The target was the bacterial UPF0235 protein C3F10_08020: MARLSVRVTPRASRDSVEGFDADGTLRVRVTAAPADGAANAAVTKLLARTLDLPGRDIVLVSGATARQKVFEIPVELAEARTRVDAHRNR

The starting antibody Fv, numbered sequentially along each chain, was: VH: QVQLVQSGAEVKKPGASVKVSCKGSGYTFTKYLIHWVRQAPGQRLEWIGEIEPKVGFAKYNQKFKGRVTLTVDISASTAYMELSSLRSEDTAVYYCARYFRGRFISAFDIWGQGTLVTVSS VL: DVVMTQSPLSLPVTPGEPASISCRSSQSVQTRSGNNYLNWYLQKPGQSPQLLIYGASNRFSGVPDRFSGSGSGTDFTLKISRVEAEDVGVYYCMQNLFDEDTFGQGTKVEIK

Here is the predicted structure of the unmutated complex.
Amino acid sequence: MARLSVRVTPRASRDSVEGFDADGTLRVRVTAAPADGAANAAVTKLLARTLDLPGRDIVLVSGATARQKVFEIPVELAEARTRVDAHRNR
Amino acid sequence: QVQLVQSGAEVKKPGASVKVSCKGSGYTFTKYLIHWVRQAPGQRLEWIGEIEPKVGFAKYNQKFKGRVTLTVDISASTAYMELSSLRSEDTAVYYCARYFRGRFISAFDIWGQGTLVTVSS
Amino acid sequence: DVVMTQSPLSLPVTPGEPASISCRSSQSVQTRSGNNYLNWYLQKPGQSPQLLIYGASNRFSGVPDRFSGSGSGTDFTLKISRVEAEDVGVYYCMQNLFDEDTFGQGTKVEIK
């Protein structure tokens, strides 16, 4: 298990993964509103597609109501970075 | 001797609420998700929701969203499922189950014994 | 919703004979890397479900090797090479790829 730090831009024009910041935070954009669980569900779904993991195995562990979120994932961060890079280059 | 032990059977009237407990023992409680699944008489298994025990974040089957609340007491190694506004079709055996996530695997490996909830006038 | 459809729903078998149970999902439960998020559970009479097969084809610890799973994508099969009396019960397939887990209707295996 590893912890993935994510910074979310809600109310974007489309769902997309922008890549990692220098500090290791993954930046993502979602169309969903920032309130409630809508943004969290959208981010989870986007991460599932990007990381090629079941959405149910991507678990929010911090930042339910914040733009800065932490998810627990069943792959190491190096593998997550490789999968993000592969997804973005398609 | 990893096990999940659930609270006993309940009889409720329509409109009431029920809270079922699920105590984990023999393992590190916070390392695994707890899921809830029910089975009405003669029916298939139906997933209710899940909770991450460290911080208490839950996900729910949309069918039950608004009526079900999942919680955890880490110090007691116990998960709870509360279902409100009970109807006769909520009569079922309710299970908790331990769920693990791996790189290529996820499954329910340990199940509680089940709690029969009967809803009748 | 991902619908899981099992066949047959009732499977009477003679002891020592093979049994085969089909499970079909309305959507693929396979990731791009080829991992199938399909599990098989057995619920013996009066008991809680127990895990038999995970990831379509992997036997859980302690499960006899007469049980085998196969398939990918949308079509999966559970086989029992030689049914024993202790194998009676209801077999469920379940997908756990998406946000909500869904189970098949169950296949009741019984000795005739």

All structures and effects of sequence changes were inferred from computational predictions rather than measured.

Predicted engagement of the target by the heavy Lys54Arg, heavy Tyr99His and light Ser33Thr variant intensified, making it the running best. Heavy Arg54 kept the salt bridge to target Glu72 and added packing against target Val61. Heavy His99 still lay against target Arg56 but lacked the tyrosine's hydrogen bonds, while light Thr33 preserved those to target Asp52. The added packing may have helped, although no replacement was tested alone.

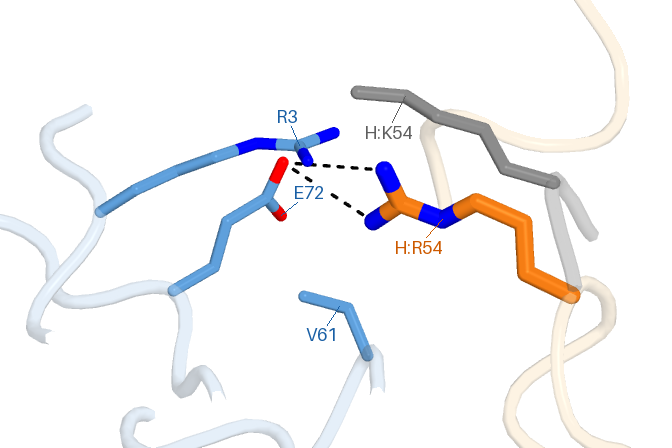
Heavy Lys54Arg is shown with target Arg3, Val61 and Glu72 (old side chain gray, new orange, target blue). Each close-up shows one of several predicted models, with close polar atoms joined by dashes; the text goes by what most predictions agree on, which may be fewer bonds.

Heavy Leu33Arg, light Asn96Met and light Asp101Glu together appeared neutral for predicted binding and were not kept. Heavy Arg33 exchanged packing on target Val59 for contact with target Arg56, including a hydrogen bond to its backbone. Light Met96 and Glu101 only grazed that arginine, giving up packing and a salt bridge, respectively. Gains and losses may have cancelled.

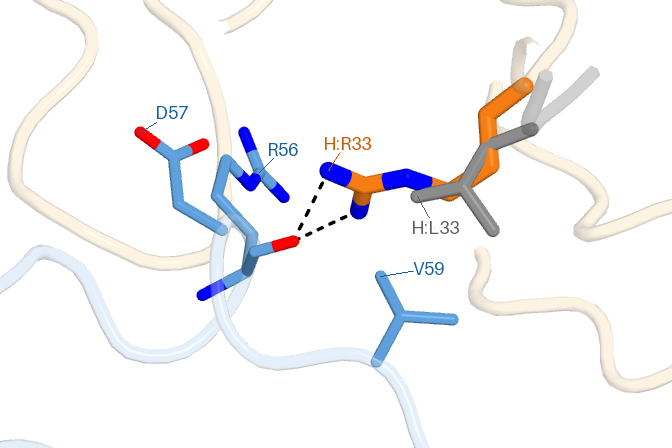
Heavy Leu33Arg is shown with target Arg56, Asp57 and Val59.

The next variant combined light Thr31Val, Thr33Leu and Tyr37Ala. It greatly hurt predicted binding and was discarded. Both threonines had contacted target Asp52, and the tyrosine had rested on target Pro54. No reliable complex emerged, but removing hydroxyls beside a carboxylate and a ring from against a proline plausibly weakened this patch.

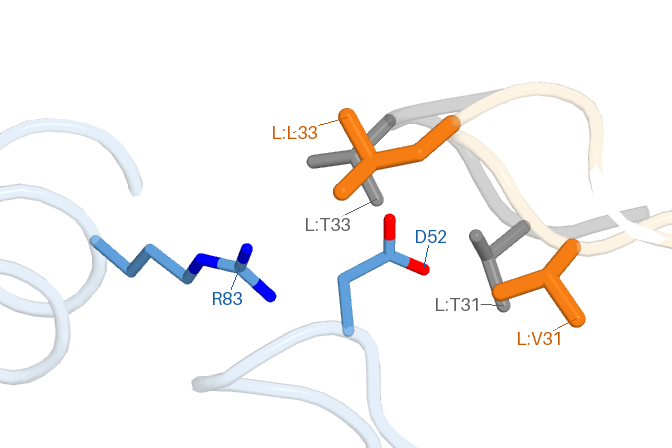
Light Thr33Leu and Thr31Val are shown with target Asp52 and Arg83.

Modeling suggested that, upon heavy Ser106Gly, light Tyr37Ile and light Phe98Tyr, the binder lost much of its affinity, so the running best stood. The variant could not be placed with confidence. Glycine lacked the hydroxyl that had bonded to target Asp57, and isoleucine probably fitted target Pro54 less well than a flat ring. Light Phe98 had bonded to target Arg56 through its backbone, leaving its side chain's role unclear.

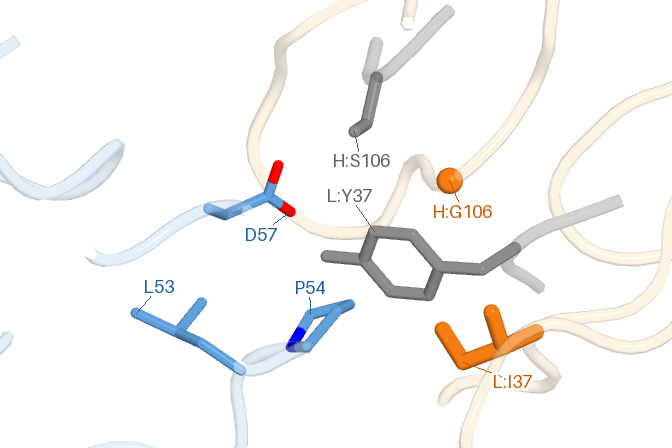
Light Tyr37Ile and heavy Ser106Gly are shown with target Leu53, Pro54 and Asp57.

Against the target, heavy Phe57Ser, heavy Arg103Asp and light Asn96Asp made for a far worse predicted binder, with no dependable binding geometry, and were dropped. Heavy Arg103 had formed a salt bridge with target Glu79, which aspartate would be expected to repel. Light Asn96 had packed against target Arg56, whereas heavy Phe57 had only brushed target Asn40.

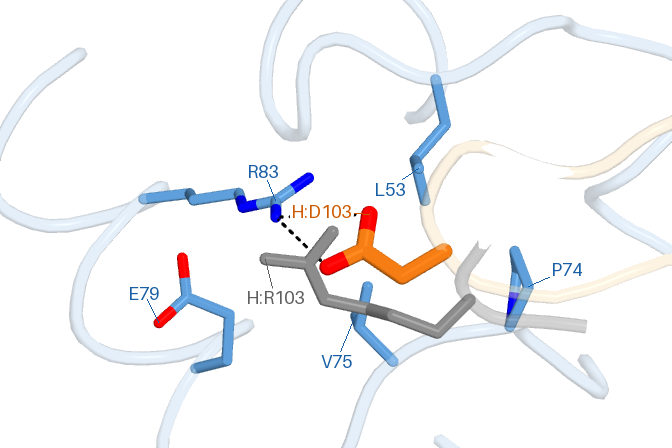
Heavy Arg103Asp is shown with target Leu53, Pro74, Val75, Glu79 and Arg83.

Computed binding after heavy Phe57Met and light Glu100Asp was better than that of the running best, and both were carried forward. Before and after, heavy residue 57 scarcely reached target Asn40, and light residue 100 only skimmed target Arg56. The contacts did not explain the gain.

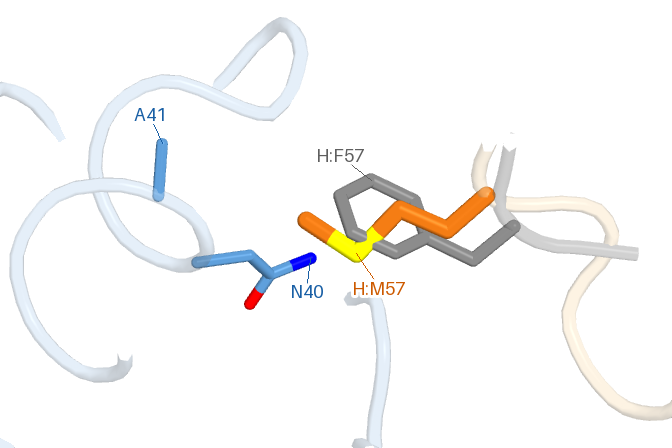
Heavy Phe57Met is shown with target Asn40 and Ala41.

Modeled engagement by the heavy Arg54Glu and Arg103Leu variant waned sharply, and it was set aside. Heavy Glu54 still packed against target Val61 but could not pair with target Glu72. Heavy Leu103 lost both the salt bridge to target Glu79 and a backbone hydrogen bond with target Pro74. Removing positive charge near these acidic residues probably contributed.

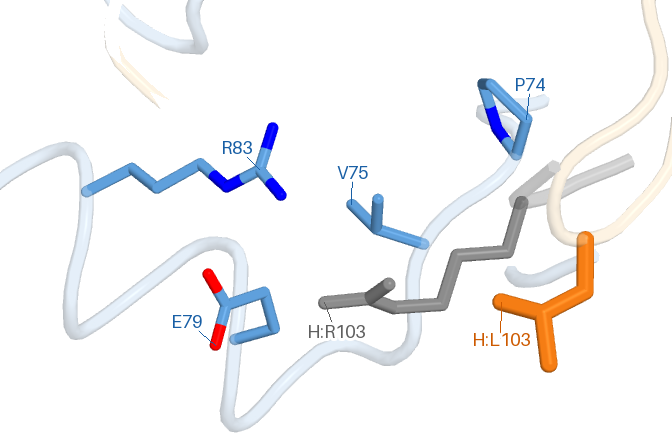
Heavy Arg103Leu is shown with target Pro74, Val75, Glu79 and Arg83.

In the predictions, heavy Val55Asp with light Thr33Gln appeared to compromise binding severely, and neither was kept. No trustworthy complex was obtained. Aspartate put a charge where valine had met hydrophobic target Val61, and glutamine may have been too long to reproduce the threonine's hydrogen bonding to target Asp52.

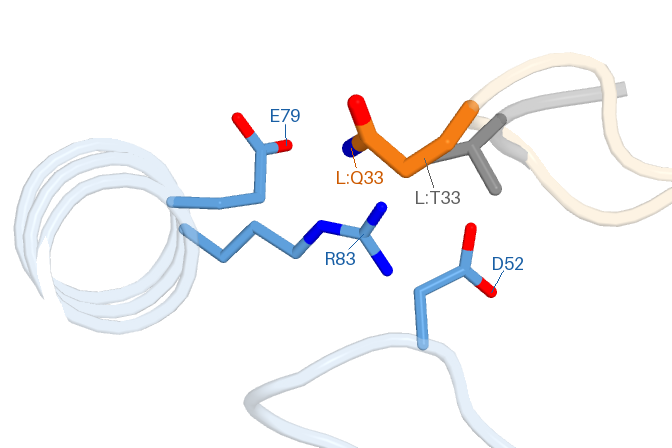
Light Thr33Gln is shown with target Asp52, Glu79 and Arg83.

Next came heavy Arg54Gln, heavy Gly102Tyr and light Asp99Leu. They greatly hurt modeled binding and were discarded. Heavy Gln54 hydrogen-bonded to target Arg3 instead of contacting target Val61 and Glu72, and light Leu99 lost the backbone hydrogen bond to target Arg56. Heavy Tyr102 remained marginal to target Pro74, but neighboring heavy Arg103 lost its salt bridge to target Glu79. The cost may thus have been spread over several sites.

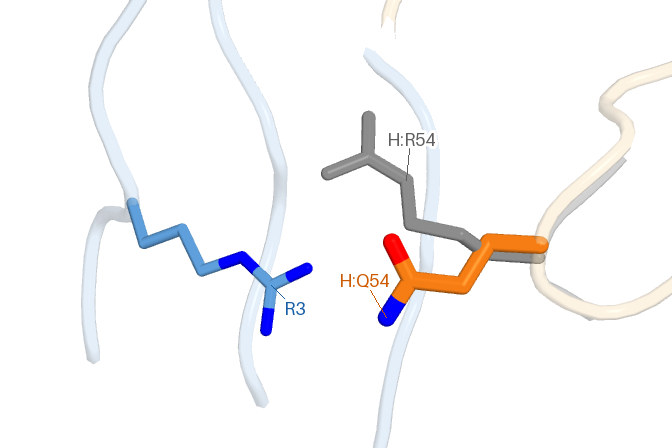
Heavy Arg54Gln is shown with target Arg3, with the old binder overlaid on the new pose.

Modeling suggested that, upon heavy Glu52Gln, Gly102Leu and Ile105Ala, the binder gained affinity, and this variant became the running best. Heavy Gln52 stayed against target Val59 and added a hydrogen bond to the target Leu60 backbone, a possible benefit of an amide that can donate as well as accept. The other two positions made only glancing contact. Elsewhere, heavy His99, heavy Arg101 and light Thr31 gained hydrogen bonds, while heavy Arg54 lost its salt bridge, which therefore seemed dispensable.

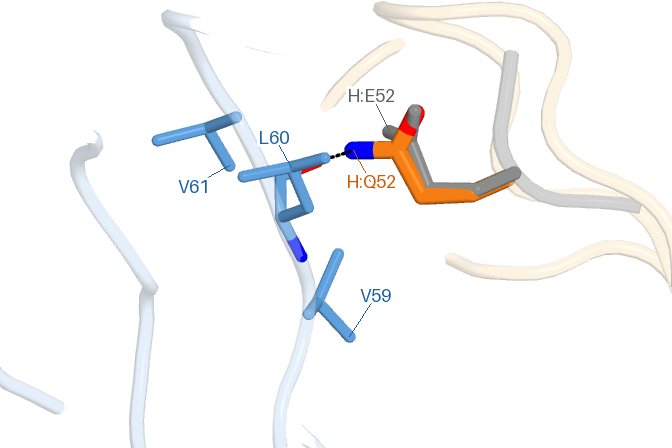
Heavy Glu52Gln is shown with target Val59, Leu60 and Val61.

Predicted engagement by the heavy Arg54Trp, heavy His99Tyr and light Leu97Val variant persisted essentially unchanged, so the running best stood. Heavy Trp54 left target Val61 to pack against target Arg3, removing a like-charge pairing. Heavy Tyr99 kept the hydrogen bond to target Asp57 but not the packing on target Arg56, and light Val97 stayed peripheral. Relief of repulsion may have offset the lost contacts.

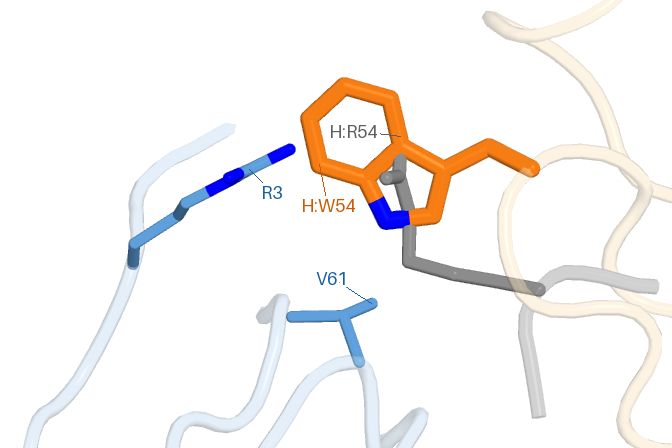
Heavy Arg54Trp is shown with target Arg3 and Val61.

Heavy Gln52Trp, heavy Arg54Tyr and light Phe98Tyr made for a worse predicted binder and were dropped. Heavy Trp52 reached target Thr44 but abandoned target Val59 and the Leu60 backbone. Heavy Tyr54 lay against target Leu60 and Val61, and light Tyr98 retained its backbone bond to target Arg56. The new aromatic packing apparently did not make up for the glutamine's contacts and a lost bond between light Thr31 and target Asp52.

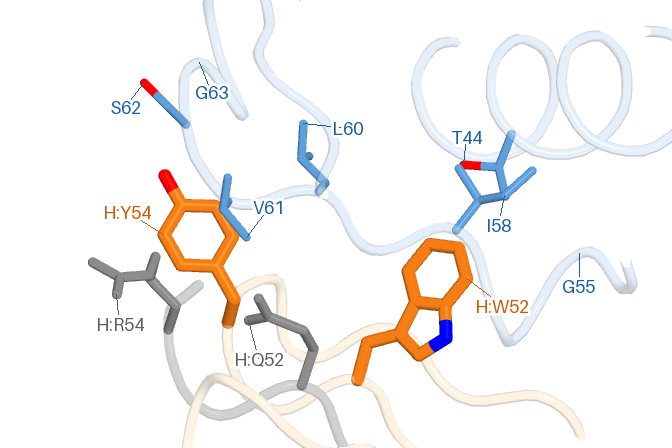
Heavy Arg54Tyr and Gln52Trp are shown with target residues including Thr44, Leu60 and Val61.

Computed binding after heavy Val55Ala, heavy Ala105Lys and light Asp99Tyr was far worse than that of the running best, which was retained. Light Tyr99 packed against target Arg56, but the backbones of light residues 98 and 99 both lost their hydrogen bonds to it. The two heavy positions had little target contact before or after. New packing by heavy Phe104 apparently could not compensate for the looser hold on target Arg56.

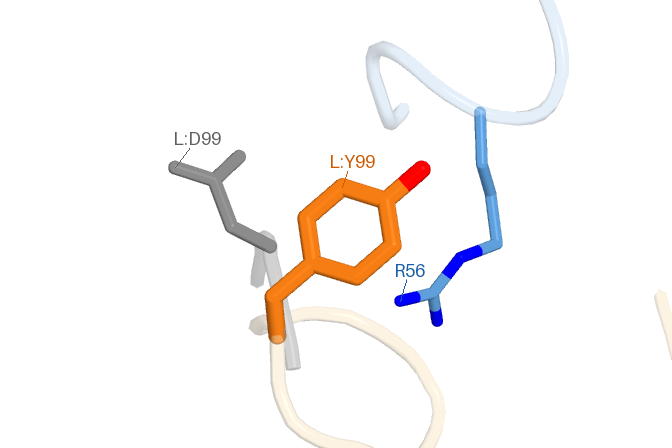
Light Asp99Tyr is shown with target Arg56.

Modeled engagement by the light Arg32Asn, Phe60Tyr and Asp101Val variant intensified, and all three were carried forward. Light Asn32 kept its contacts with target Asp52 and lost a hydrogen bond to the target Arg49 backbone, but no longer placed a positive charge near target Arg90. Light Tyr60 had no consistent contact, and light Val101 gave up the salt bridge to target Arg56. Reduced repulsion was a plausible explanation, though it was not isolated.

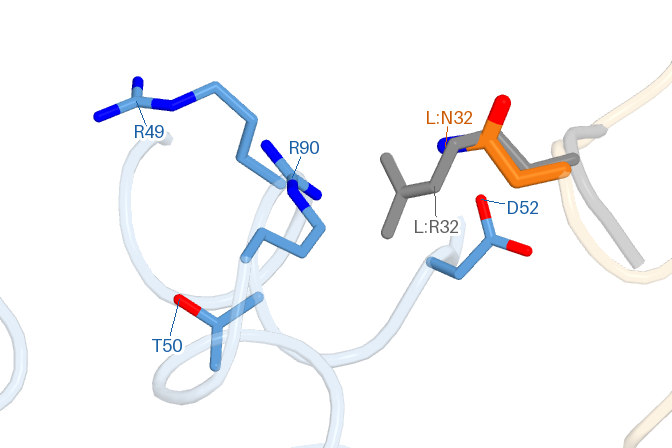
Light Arg32Asn is shown with target Arg49, Thr50, Asp52 and Arg90.

Heavy His35Trp, heavy Arg103Tyr and light Leu97His appeared to compromise predicted binding severely and were not kept. Heavy Tyr103 preserved the backbone bond with target Pro74 and packed against target Val75, but lost the salt bridge to target Glu79, again suggesting that this charge pair mattered. Heavy Trp35 took over from heavy Leu33 in packing against target Arg56, while light His97 only brushed target Pro54.

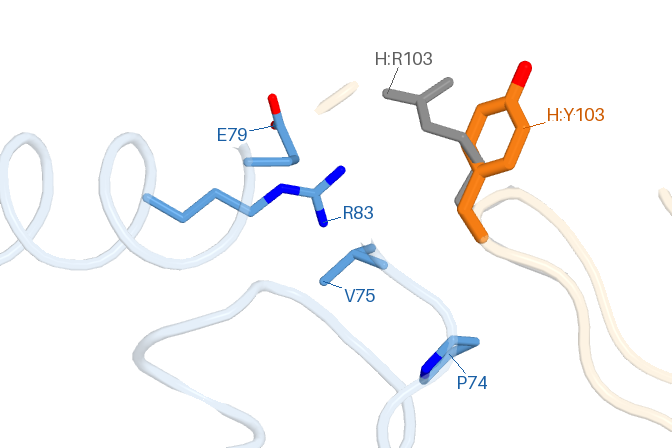
Heavy Arg103Tyr is shown with target Pro74, Val75, Glu79 and Arg83.

The overall best design carried heavy Glu52Gln, Lys54Arg, Phe57Met, Tyr99His, Gly102Leu and Ile105Ala, with light Arg32Asn, Ser33Thr, Phe60Tyr, Glu100Asp and Asp101Val. It had a confidently modeled interface and was predicted to bind far better than the starting Fv: VH: QVQLVQSGAEVKKPGASVKVSCKGSGYTFTKYLIHWVRQAPGQRLEWIGEIQPRVGMAKYNQKFKGRVTLTVDISASTAYMELSSLRSEDTAVYYCARHFRLRFASAFDIWGQGTLVTVSS VL: DVVMTQSPLSLPVTPGEPASISCRSSQSVQTNTGNNYLNWYLQKPGQSPQLLIYGASNRYSGVPDRFSGSGSGTDFTLKISRVEAEDVGVYYCMQNLFDDVTFGQGTKVEIK

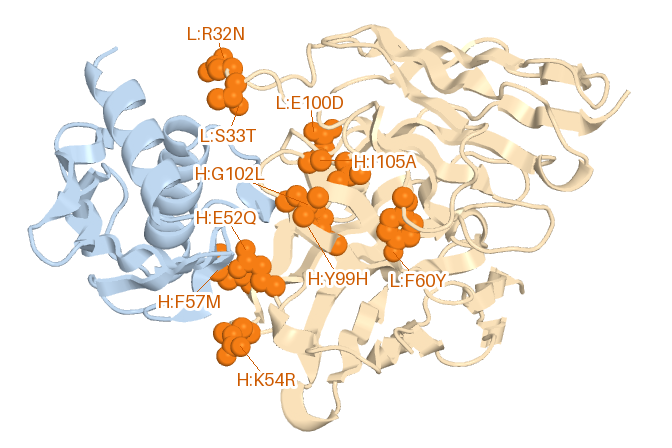
The final complex is shown with the target pale blue, the binder pale orange and the replaced side chains as orange spheres.

Overall, the predictions favored a binder that surrounded target Arg56 with a carboxylate at heavy 50, packing from heavy Leu33 and His99, and backbone hydrogen bonds from light 96, 98 and 99. The additional salt bridge from light 101 was dispensable. Hydrogen-bonding side chains at heavy 99 and 106 met target Asp57, while arginines at heavy 101 and 103 paired with target Glu72 and Glu79. Target Asp52 was suited by a small hydroxyl residue at light 33 beside a neutral amide at light 32, target Pro54 by tyrosine at light 37, and target Val59 by glutamine at heavy 52.

The predictions disfavored variants that replaced heavy Arg103, heavy Val55 or light Tyr37, lengthened light 33, or put a bulky hydrophobic residue at light 99. Because replacements always came in groups, each of these preferences remained an inference.